# Antibody Fv variants against electron transfer flavoprotein regulatory factor 1

Target, electron transfer flavoprotein regulatory factor 1: MANSLRGEVLNLYKNLLYLGREYPKGADYFRSRLKAAFLKNKDVKDPEKIKQLIARGEFVIKELEALYFLRKYRAMKQRYY

Starting Fv, numbered sequentially along each chain: VH: QVQLQESGPGLVKPSETLSLTCTVSGFSIDDDMLHWVRQAPGKGLEWLGVIFGGGGPYYNTPFTSRLTISVDTSKNQFSLKLSSVTAADTAVYYCARQFQADPLHWGQGTLVTVSS VL: EIVLTQSPDFQSVTPKEKVTITCRASQSVITTLHWYQQKPDQSPKLLIKHATTLQSGIPSRFSGSGSGTDFTLTINSLEAEDAATYYCQQEYNGPLTFGQGTKLEIK

Backbone model:
């Protein structure tokens, strides 16, 4: 029962770790804050609170993906145009 | 330097519990994701599960009722127990370490045969 | 539950030819897809990480492309030592899953 939610949390953690590698304040800053947030919530058992935390994390993933796209596009534009 | 070594019996009888240990050297496993993957002879790779050193395990769906992954941080080891084995569980078993979001770093693998 | 389907299952190839292996995901994995090479009696060896990034120490004849659901591993000029089985693997969502494998043999 909790196995599938634990899997979602773990996959979210890995995806955020990967996307955070180019965070503007630096990867170490992002990763330390991410680790602290996951450890702070590690004992949460309520499925509804877990689902809410997952939804917030997935929203952050989408914002980081958009940020990375904009940064790559701007960097390419500066070099060629 | 990170090294992973699987150990355990190479032969297990049907209906018994397959038990393997992975010893990790080079870093503490407290913050790592630690995986088990297997490969039946001549077949593809099958992910069994992962444990986060400070958290609980996540198992692949077919194994949730039979598989236990656990960590012994004092020995820098993690373990696999697979209960009620059959011949279908004959495979090479790999342990693997995942640092942050890097791809897996694999052990050598150990063959476990399930036979009478 | 993301299924990865590789194509072809098997290919017999001549050295120096270009080889293309595809991996199709049943759902988007964005770019969280890795390619491995496995030779008999060995652990899988990482070739390409995150769809396109060549792993350190891997020859430049290997390259990866794609995002979303369609991914390609390319061996630009096949060498004899490239005879092996190749797997794609995703870790974006659900359990980690592998493609069924593509076996390359030398003609």
């Amino acid at each position: 029962m909790a196995n599938s939610l634990r899997g979602e949390v773990l996959n979210l953690y890995k995806n955020l770790l990967y996307l955070g590698r180019e965070y503007p304040k630096g990867a170490d800053y992002f990763r330390s804050r991410l680790k602290a947030a996951f450890l702070k919530n590690k004992d949460v058992k309520d499925p509804e609170k877990i689902k809410q935390l997952i939804a917030r994390g997935e929203f952050v993933i989408k914002e980081l993906e958009a940020l990375y796209f904009l940064r790559k596009y701007r960097a390419m534009k500066q070099r060629y145009y | 330097q990170v090294q992973l070594q699987e150990s355990g019996p190479g032969l297990v009888k049907p209906s018994e519990t397959l038990s393997l240990t992975c010893t990790v050297s080079g870093f503490s496993i407290d913050d790592d994701m630690l995986h088990w993957v297997r490969q039946a002879p001549g077949k593809g790779l099958e992910w069994l599960g992962v444990i986060f050193g400070g958290g609980g395990p996540y198992y692949n769906t077919p194994f949730t009722s039979r598989l236990t992954i656990s960590v012994d941080t004092s020995k820098n080891q993690f373990s696999l127990k697979l209960s009620s084995v059959t011949a279908a569980d004959t495979a090479v078993y790999y342990c693997a370490r995942q640092f942050q979001a890097d791809p897996l770093h694999w052990g050598q693998g150990t063959l476990v045969t399930v036979s009478s | 539950e993301i299924v990865l389907t590789q194509s072809p299952d098997f290919q017999s190839v001549t050295p120096k030819e270009k080889v293309t292996i595809t991996c199709r995901a049943s759902q988007s994995v964005i770019t969280t897809l890795h390619w491995y090479q496995q030779k008999p009696d060995q652990s899988p060896k990482l070739l390409i990480k995150h769809a396109t990034t060549l792993q350190s120490g891997i020859p430049s004849r290997f390259s990866g492309s794609g995002s979303g659901t369609d991914f390609t591993l390319t061996i630009n000029s096949l060498e004899a030592e490239d005879a092996a089985t190749y797997y794609c693997q995703q870790e974006y969502n659900g359990p980690l899953t592998f493609g069924q494998g593509t076996k390359l043999e030398i003609k």

All structures and outcomes here are computed predictions, and none comes from an experiment.

## Step 1

VH Pro57→Tyr and Tyr58→Pro replace a proline whose backbone hydrogen-bonds to target Arg6 and a tyrosine lying against target Asn3, Gly7 and Leu10. The pair is predicted to be strongly deleterious. No reliable pose emerges, perhaps because moving the ring and the proline distorts CDR-H2.

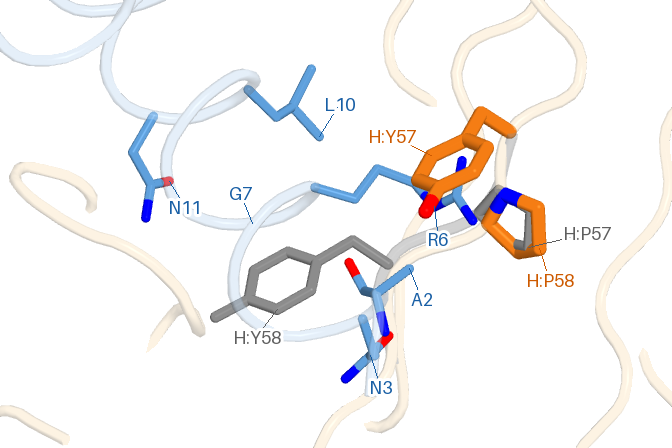
VH Pro57→Tyr and Tyr58→Pro overlaid on the earlier pose, with old side chains gray, new ones orange, and target residues including Asn3, Arg6 and Leu10 blue. Each close-up shows one of several predicted models, with close polar atoms joined by dashes; the text counts only contacts that most of the models share.

## Step 2

VH Val50→Thr alters a residue grazing target Leu10, while VH Tyr58→His changes the ring beside it. The calculation strongly disfavors this variant. Its placement is uncertain; more polar side chains may suit the leucine poorly.

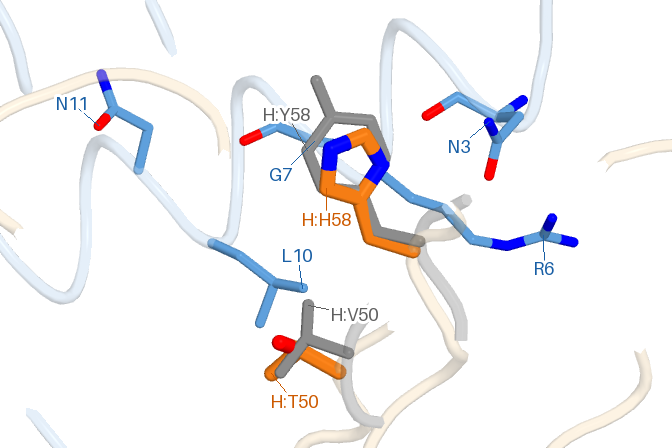
VH Val50→Thr and Tyr58→His near target Asn3, Gly7 and Leu10.

## Step 3

VH Gly56→Phe adds a side chain where glycine only brushes target Arg6. The predicted effect is positive, and this variant becomes the incumbent. The ring meets target Met1, Arg6, Val9, Leu10 and Phe38, while VH Phe52 gains packing against the last two. Covering this largely hydrophobic patch probably explains the gain.

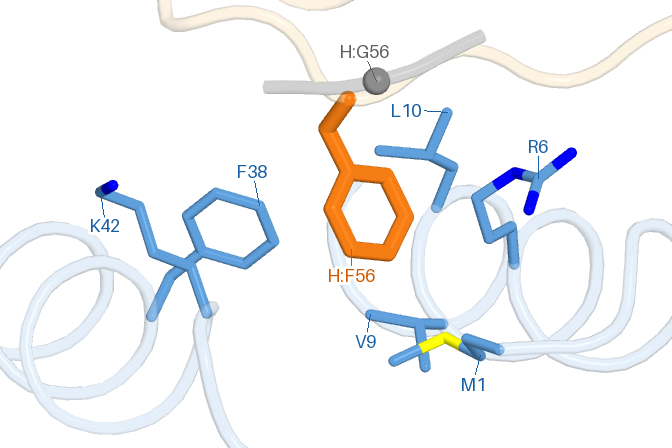
VH Gly56→Phe among target Arg6, Val9, Leu10 and Phe38.

## Step 4

VH Gly53→Leu enlarges a residue with no consistent target contact. It is predicted to be neutral and is not kept. Leucine reaches target Tyr13, Lys35 and Phe38, but the pose shifts and VH Phe52 and Phe56 lose some contacts, possibly cancelling the benefit.

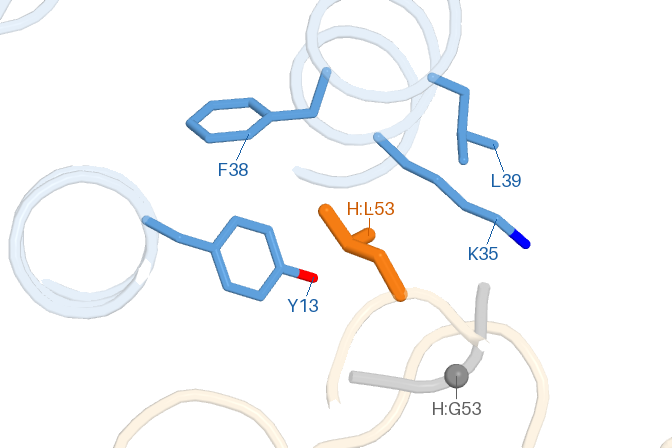
VH Gly53→Leu near target Tyr13, Lys35 and Phe38, with the old binder overlaid on the new pose.

## Step 5

VH Gln100→Asp changes a hydrogen-bond partner of target Arg31, and VL Ile30→Ser changes a residue lacking stable contacts. Predicted binding is essentially unchanged, so the incumbent stays. Aspartate forms a salt bridge with that arginine, perhaps worth little more than the bond it replaces.

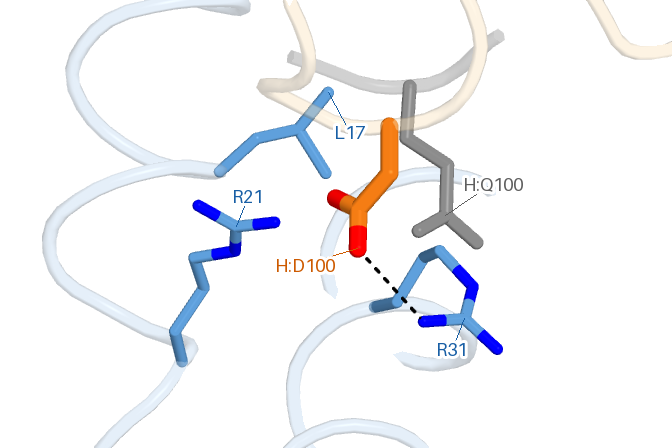
VH Gln100→Asp beside target Leu17, Arg21 and Arg31.

## Step 6

VH Phe52→Met replaces a ring contacting target Leu10, Tyr13 and Phe38; VH Pro57→Trp replaces the proline against target Arg6. The calculation shows no preference, and neither is kept. Methionine retains only target Tyr13, while tryptophan preserves the proline's contacts. Extra packing by VH Tyr58 may offset the losses.

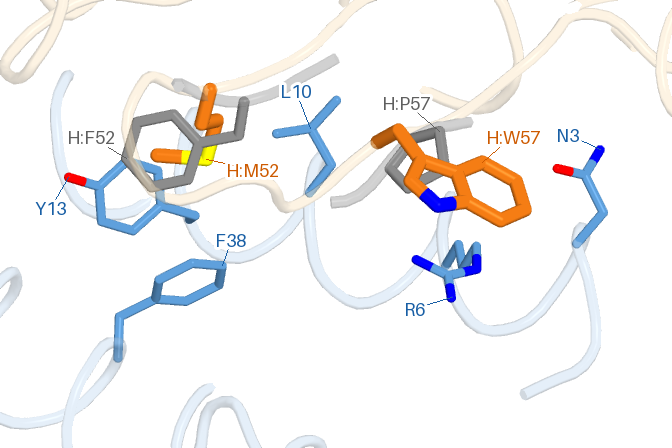
VH Phe52→Met and Pro57→Trp with target Arg6, Leu10, Tyr13 and Phe38.

## Step 7

VH Tyr59→Phe removes the hydroxyl from a residue whose backbone hydrogen-bonds to target Asn3. The predicted effect is neutral, leaving the incumbent in place. The bond persists, as expected for a main-chain interaction.

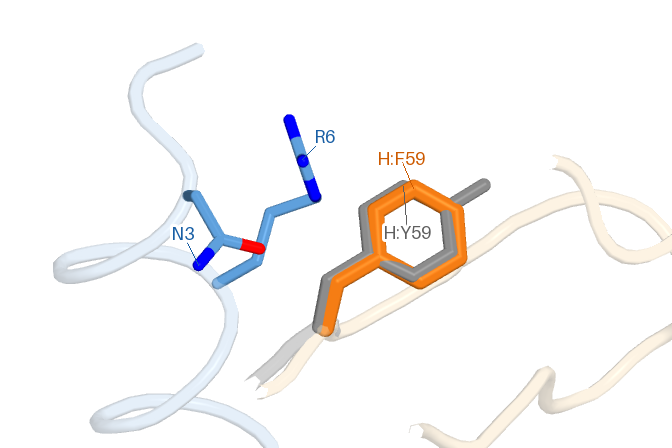
VH Tyr59→Phe near target Asn3 and Arg6.

## Step 8

VH Met33→Phe changes a residue resting on target Leu10, Tyr13 and Lys14, and VH Tyr58→Leu one on target Asn3 and Gly7. The variant is predicted to bind far more weakly. It has no dependable pose; crowding at VH position 33 or loss of the tyrosine ring could be responsible.

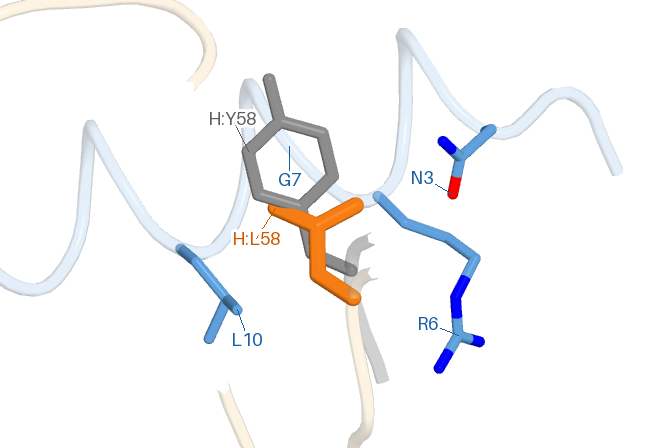
VH Tyr58→Leu near target Asn3, Gly7 and Leu10.

## Step 9

VH Phe56→Trp enlarges the ring on the target patch around Val9 and Phe38, while VH Ala101→Leu extends a residue touching target Leu17 and Tyr18. The calculation favors the pair, which joins the incumbent.

Tryptophan contacts target Val9, Phe38, Asn41, Lys42 and Ile50 and hydrogen-bonds to the Phe38 backbone, which a phenylalanine side chain cannot do. Leucine keeps alanine's partners and adds target Lys14. Either substitution may supply the gain, which comes despite lost contacts at VH Met33, VL His50 and VL Tyr92.

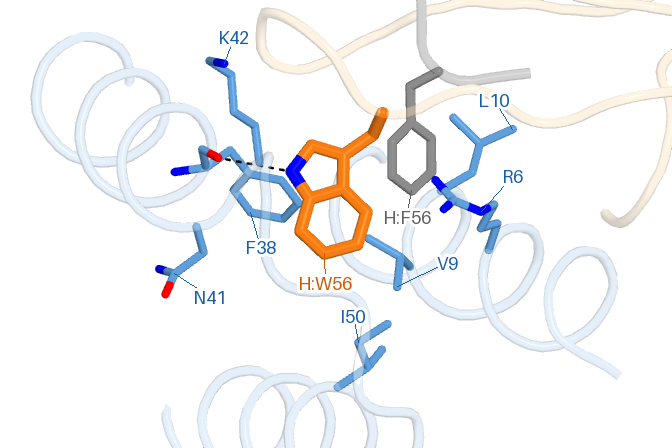
VH Phe56→Trp among target Val9, Phe38, Asn41, Lys42 and Ile50.

## Step 10

VH Trp56→Ile removes the indole bonded to target Phe38, and VL Gly94→Tyr adds bulk where glycine skims target Asn11. The predicted effect is strongly negative. With no trustworthy pose, both lost packing and a tyrosine clash remain plausible causes.

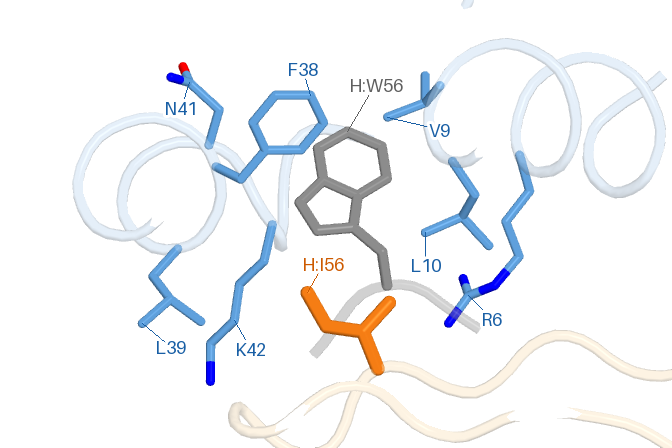
VH Trp56→Ile near target Val9, Phe38 and Lys42.

## Step 11

VH Gly55→Arg and VL Tyr92→Arg replace residues in marginal contact with target Lys42 and Asn11, respectively. Together they are predicted to be deleterious. VH Arg55 lies against target Lys42, where like charges may repel, and VL Arg92 makes only glancing contacts.

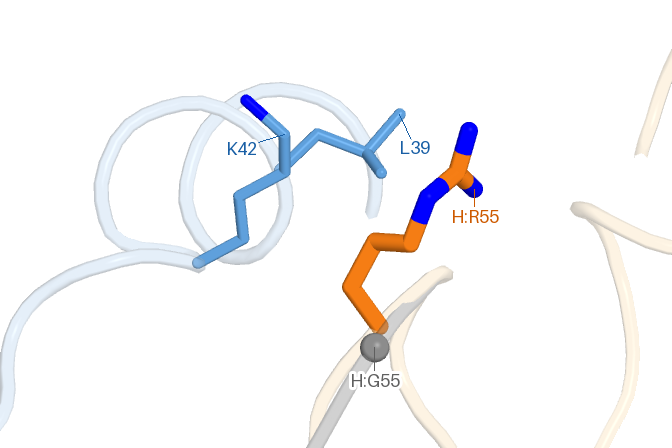
VH Gly55→Arg beside target Leu39 and Lys42.

## Step 12

VH Trp56→Ala strips the ring from the target Phe38 patch, and VL Glu91→Asp shortens a residue whose backbone bonds to target Lys14. This variant is predicted to bind much more weakly. Aspartate forms a salt bridge with that lysine, but alanine scarcely reaches the target, making lost tryptophan packing the likelier cause.

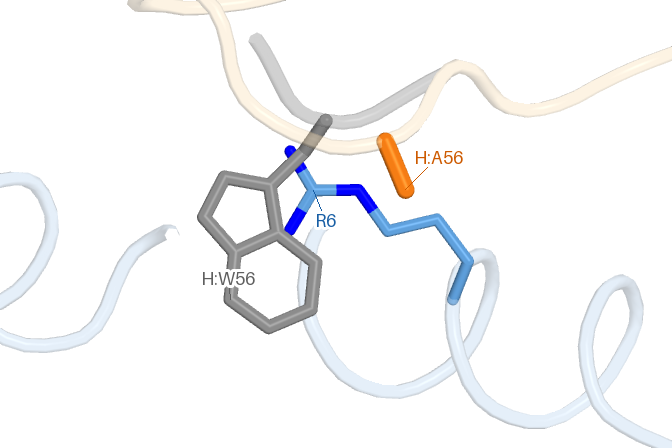
VH Trp56→Ala near target Arg6, with the old binder overlaid on the new pose.

## Step 13

VH Asp30→Glu lengthens a salt-bridge partner of target Lys35, while VH Gly54→Arg replaces a glycine lightly touching target Leu39 and Lys42. The pair is heavily disfavored by the calculation. The salt bridge disappears and arginine rests on target Leu39. The lost bridge and added positive charge near target lysines may both contribute.

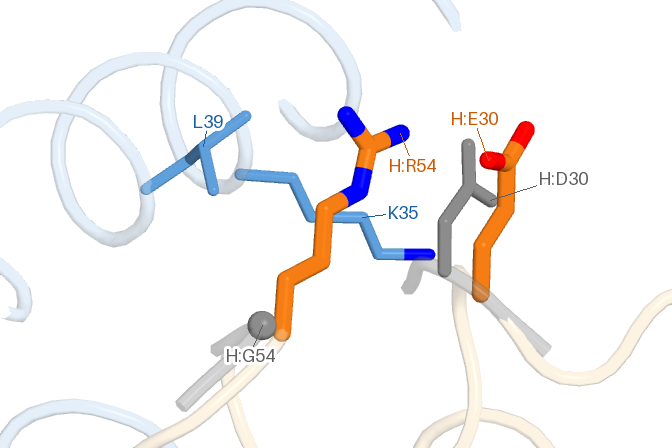
VH Asp30→Glu and Gly54→Arg with target Lys35 and Leu39.

## Step 14

VH Gly53→Phe places a ring where glycine now grazes target Tyr13, Phe38 and Leu39. It is predicted to be neutral and is dropped. The ring packs against these residues, but VH Phe52 loses target Tyr13 and Phe38, suggesting that one ring merely displaces another.

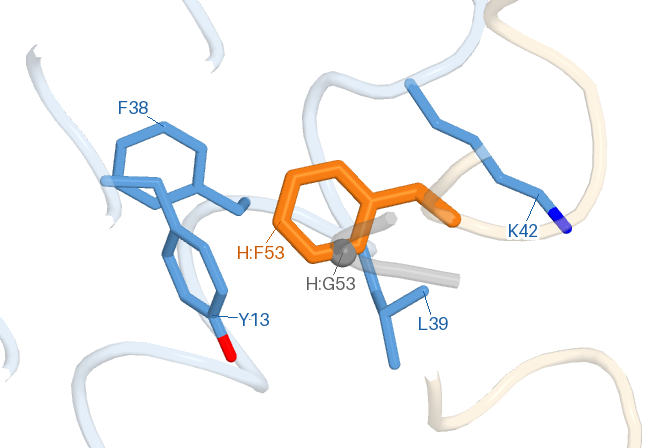
VH Gly53→Phe among target Tyr13, Phe38 and Leu39.

## Step 15

VH Asp30→Tyr and VL Glu91→His replace acidic residues engaging target Lys35 and Lys14, respectively. The predicted effect is sharply negative. The complex cannot be placed with confidence, plausibly because both lysines lose a complementary charge.

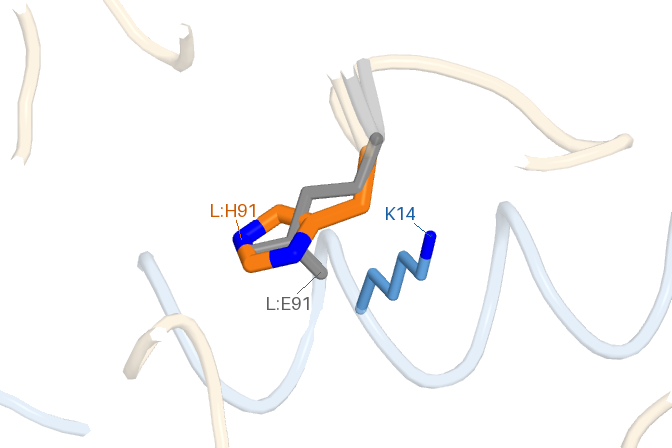
VL Glu91→His beside target Lys14, overlaid on the earlier pose.

## Step 16

VH Gly53→Leu changes the glycine bordering target Tyr13, Phe38 and Leu39, and VH Tyr59→Trp enlarges the residue backbone-bonded to target Asn3. The pair is predicted to be beneficial and enters the incumbent.

Leucine packs against target Tyr13, Lys35 and Phe38, this time without costing VH Phe52 its contacts. Tryptophan keeps the backbone bond and adds packing on target Asn3 and Arg6. Leucine alone is neutral in step 4, but on a different incumbent, so neither substitution can take sole credit.

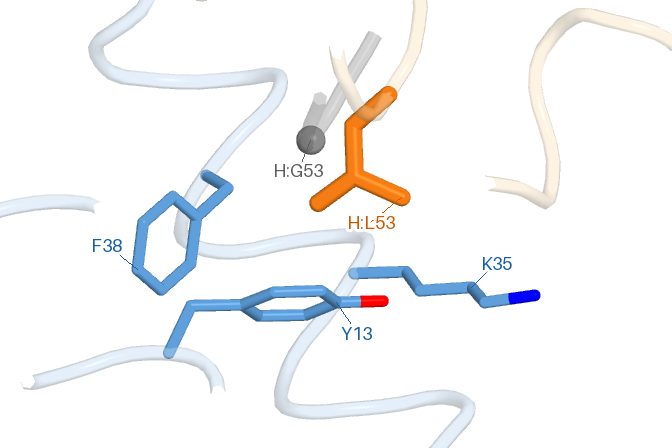
VH Gly53→Leu among target Tyr13, Lys35 and Phe38.

## Best design and what the target wants

The last incumbent carries VH Leu53, Trp56, Trp59 and Leu101 and is predicted to bind far more tightly than the start, with a confidently modelled interface.

Final sequence: VH: QVQLQESGPGLVKPSETLSLTCTVSGFSIDDDMLHWVRQAPGKGLEWLGVIFLGGWPYWNTPFTSRLTISVDTSKNQFSLKLSSVTAADTAVYYCARQFQLDPLHWGQGTLVTVSS VL: EIVLTQSPDFQSVTPKEKVTITCRASQSVITTLHWYQQKPDQSPKLLIKHATTLQSGIPSRFSGSGSGTDFTLTINSLEAEDAATYYCQQEYNGPLTFGQGTKLEIK

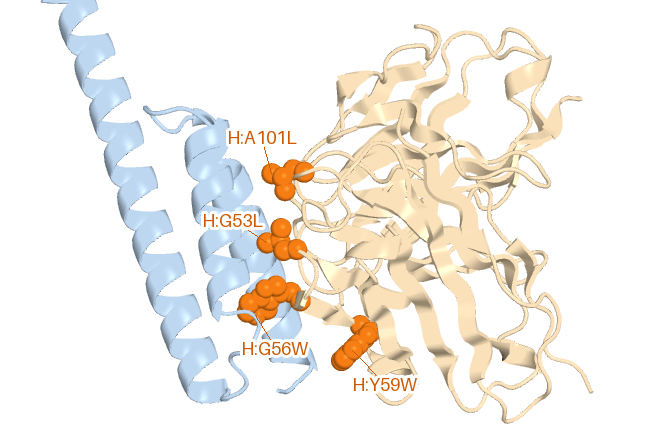
The final complex, with the target pale blue, the binder pale orange and side chains that differ from the start as orange spheres.

The predictions favor a hydrophobic, aromatic CDR-H2. A large ring at VH 56, tryptophan in the best design, covers target Val9 and Phe38, while VH Phe52 and Leu53 meet target Tyr13 and Phe38. VH Tyr58 and Trp59 cover target Asn3 and Arg6. Outside that loop, VH Met33 and Leu101 supply nonpolar packing around target Lys14, and acidic VH Asp31 and VL Glu91 pair with target Lys35 and Lys14, respectively.

The calculation disfavors variants that lose the ring at VH 56, replace VH Tyr58 or Asp30, alter VL Glu91, or put arginine at VH 54 or 55, although each warning rests on paired substitutions. Added bulk appears most useful when it reaches more target surface while leaving VH Phe52 packed against target Phe38.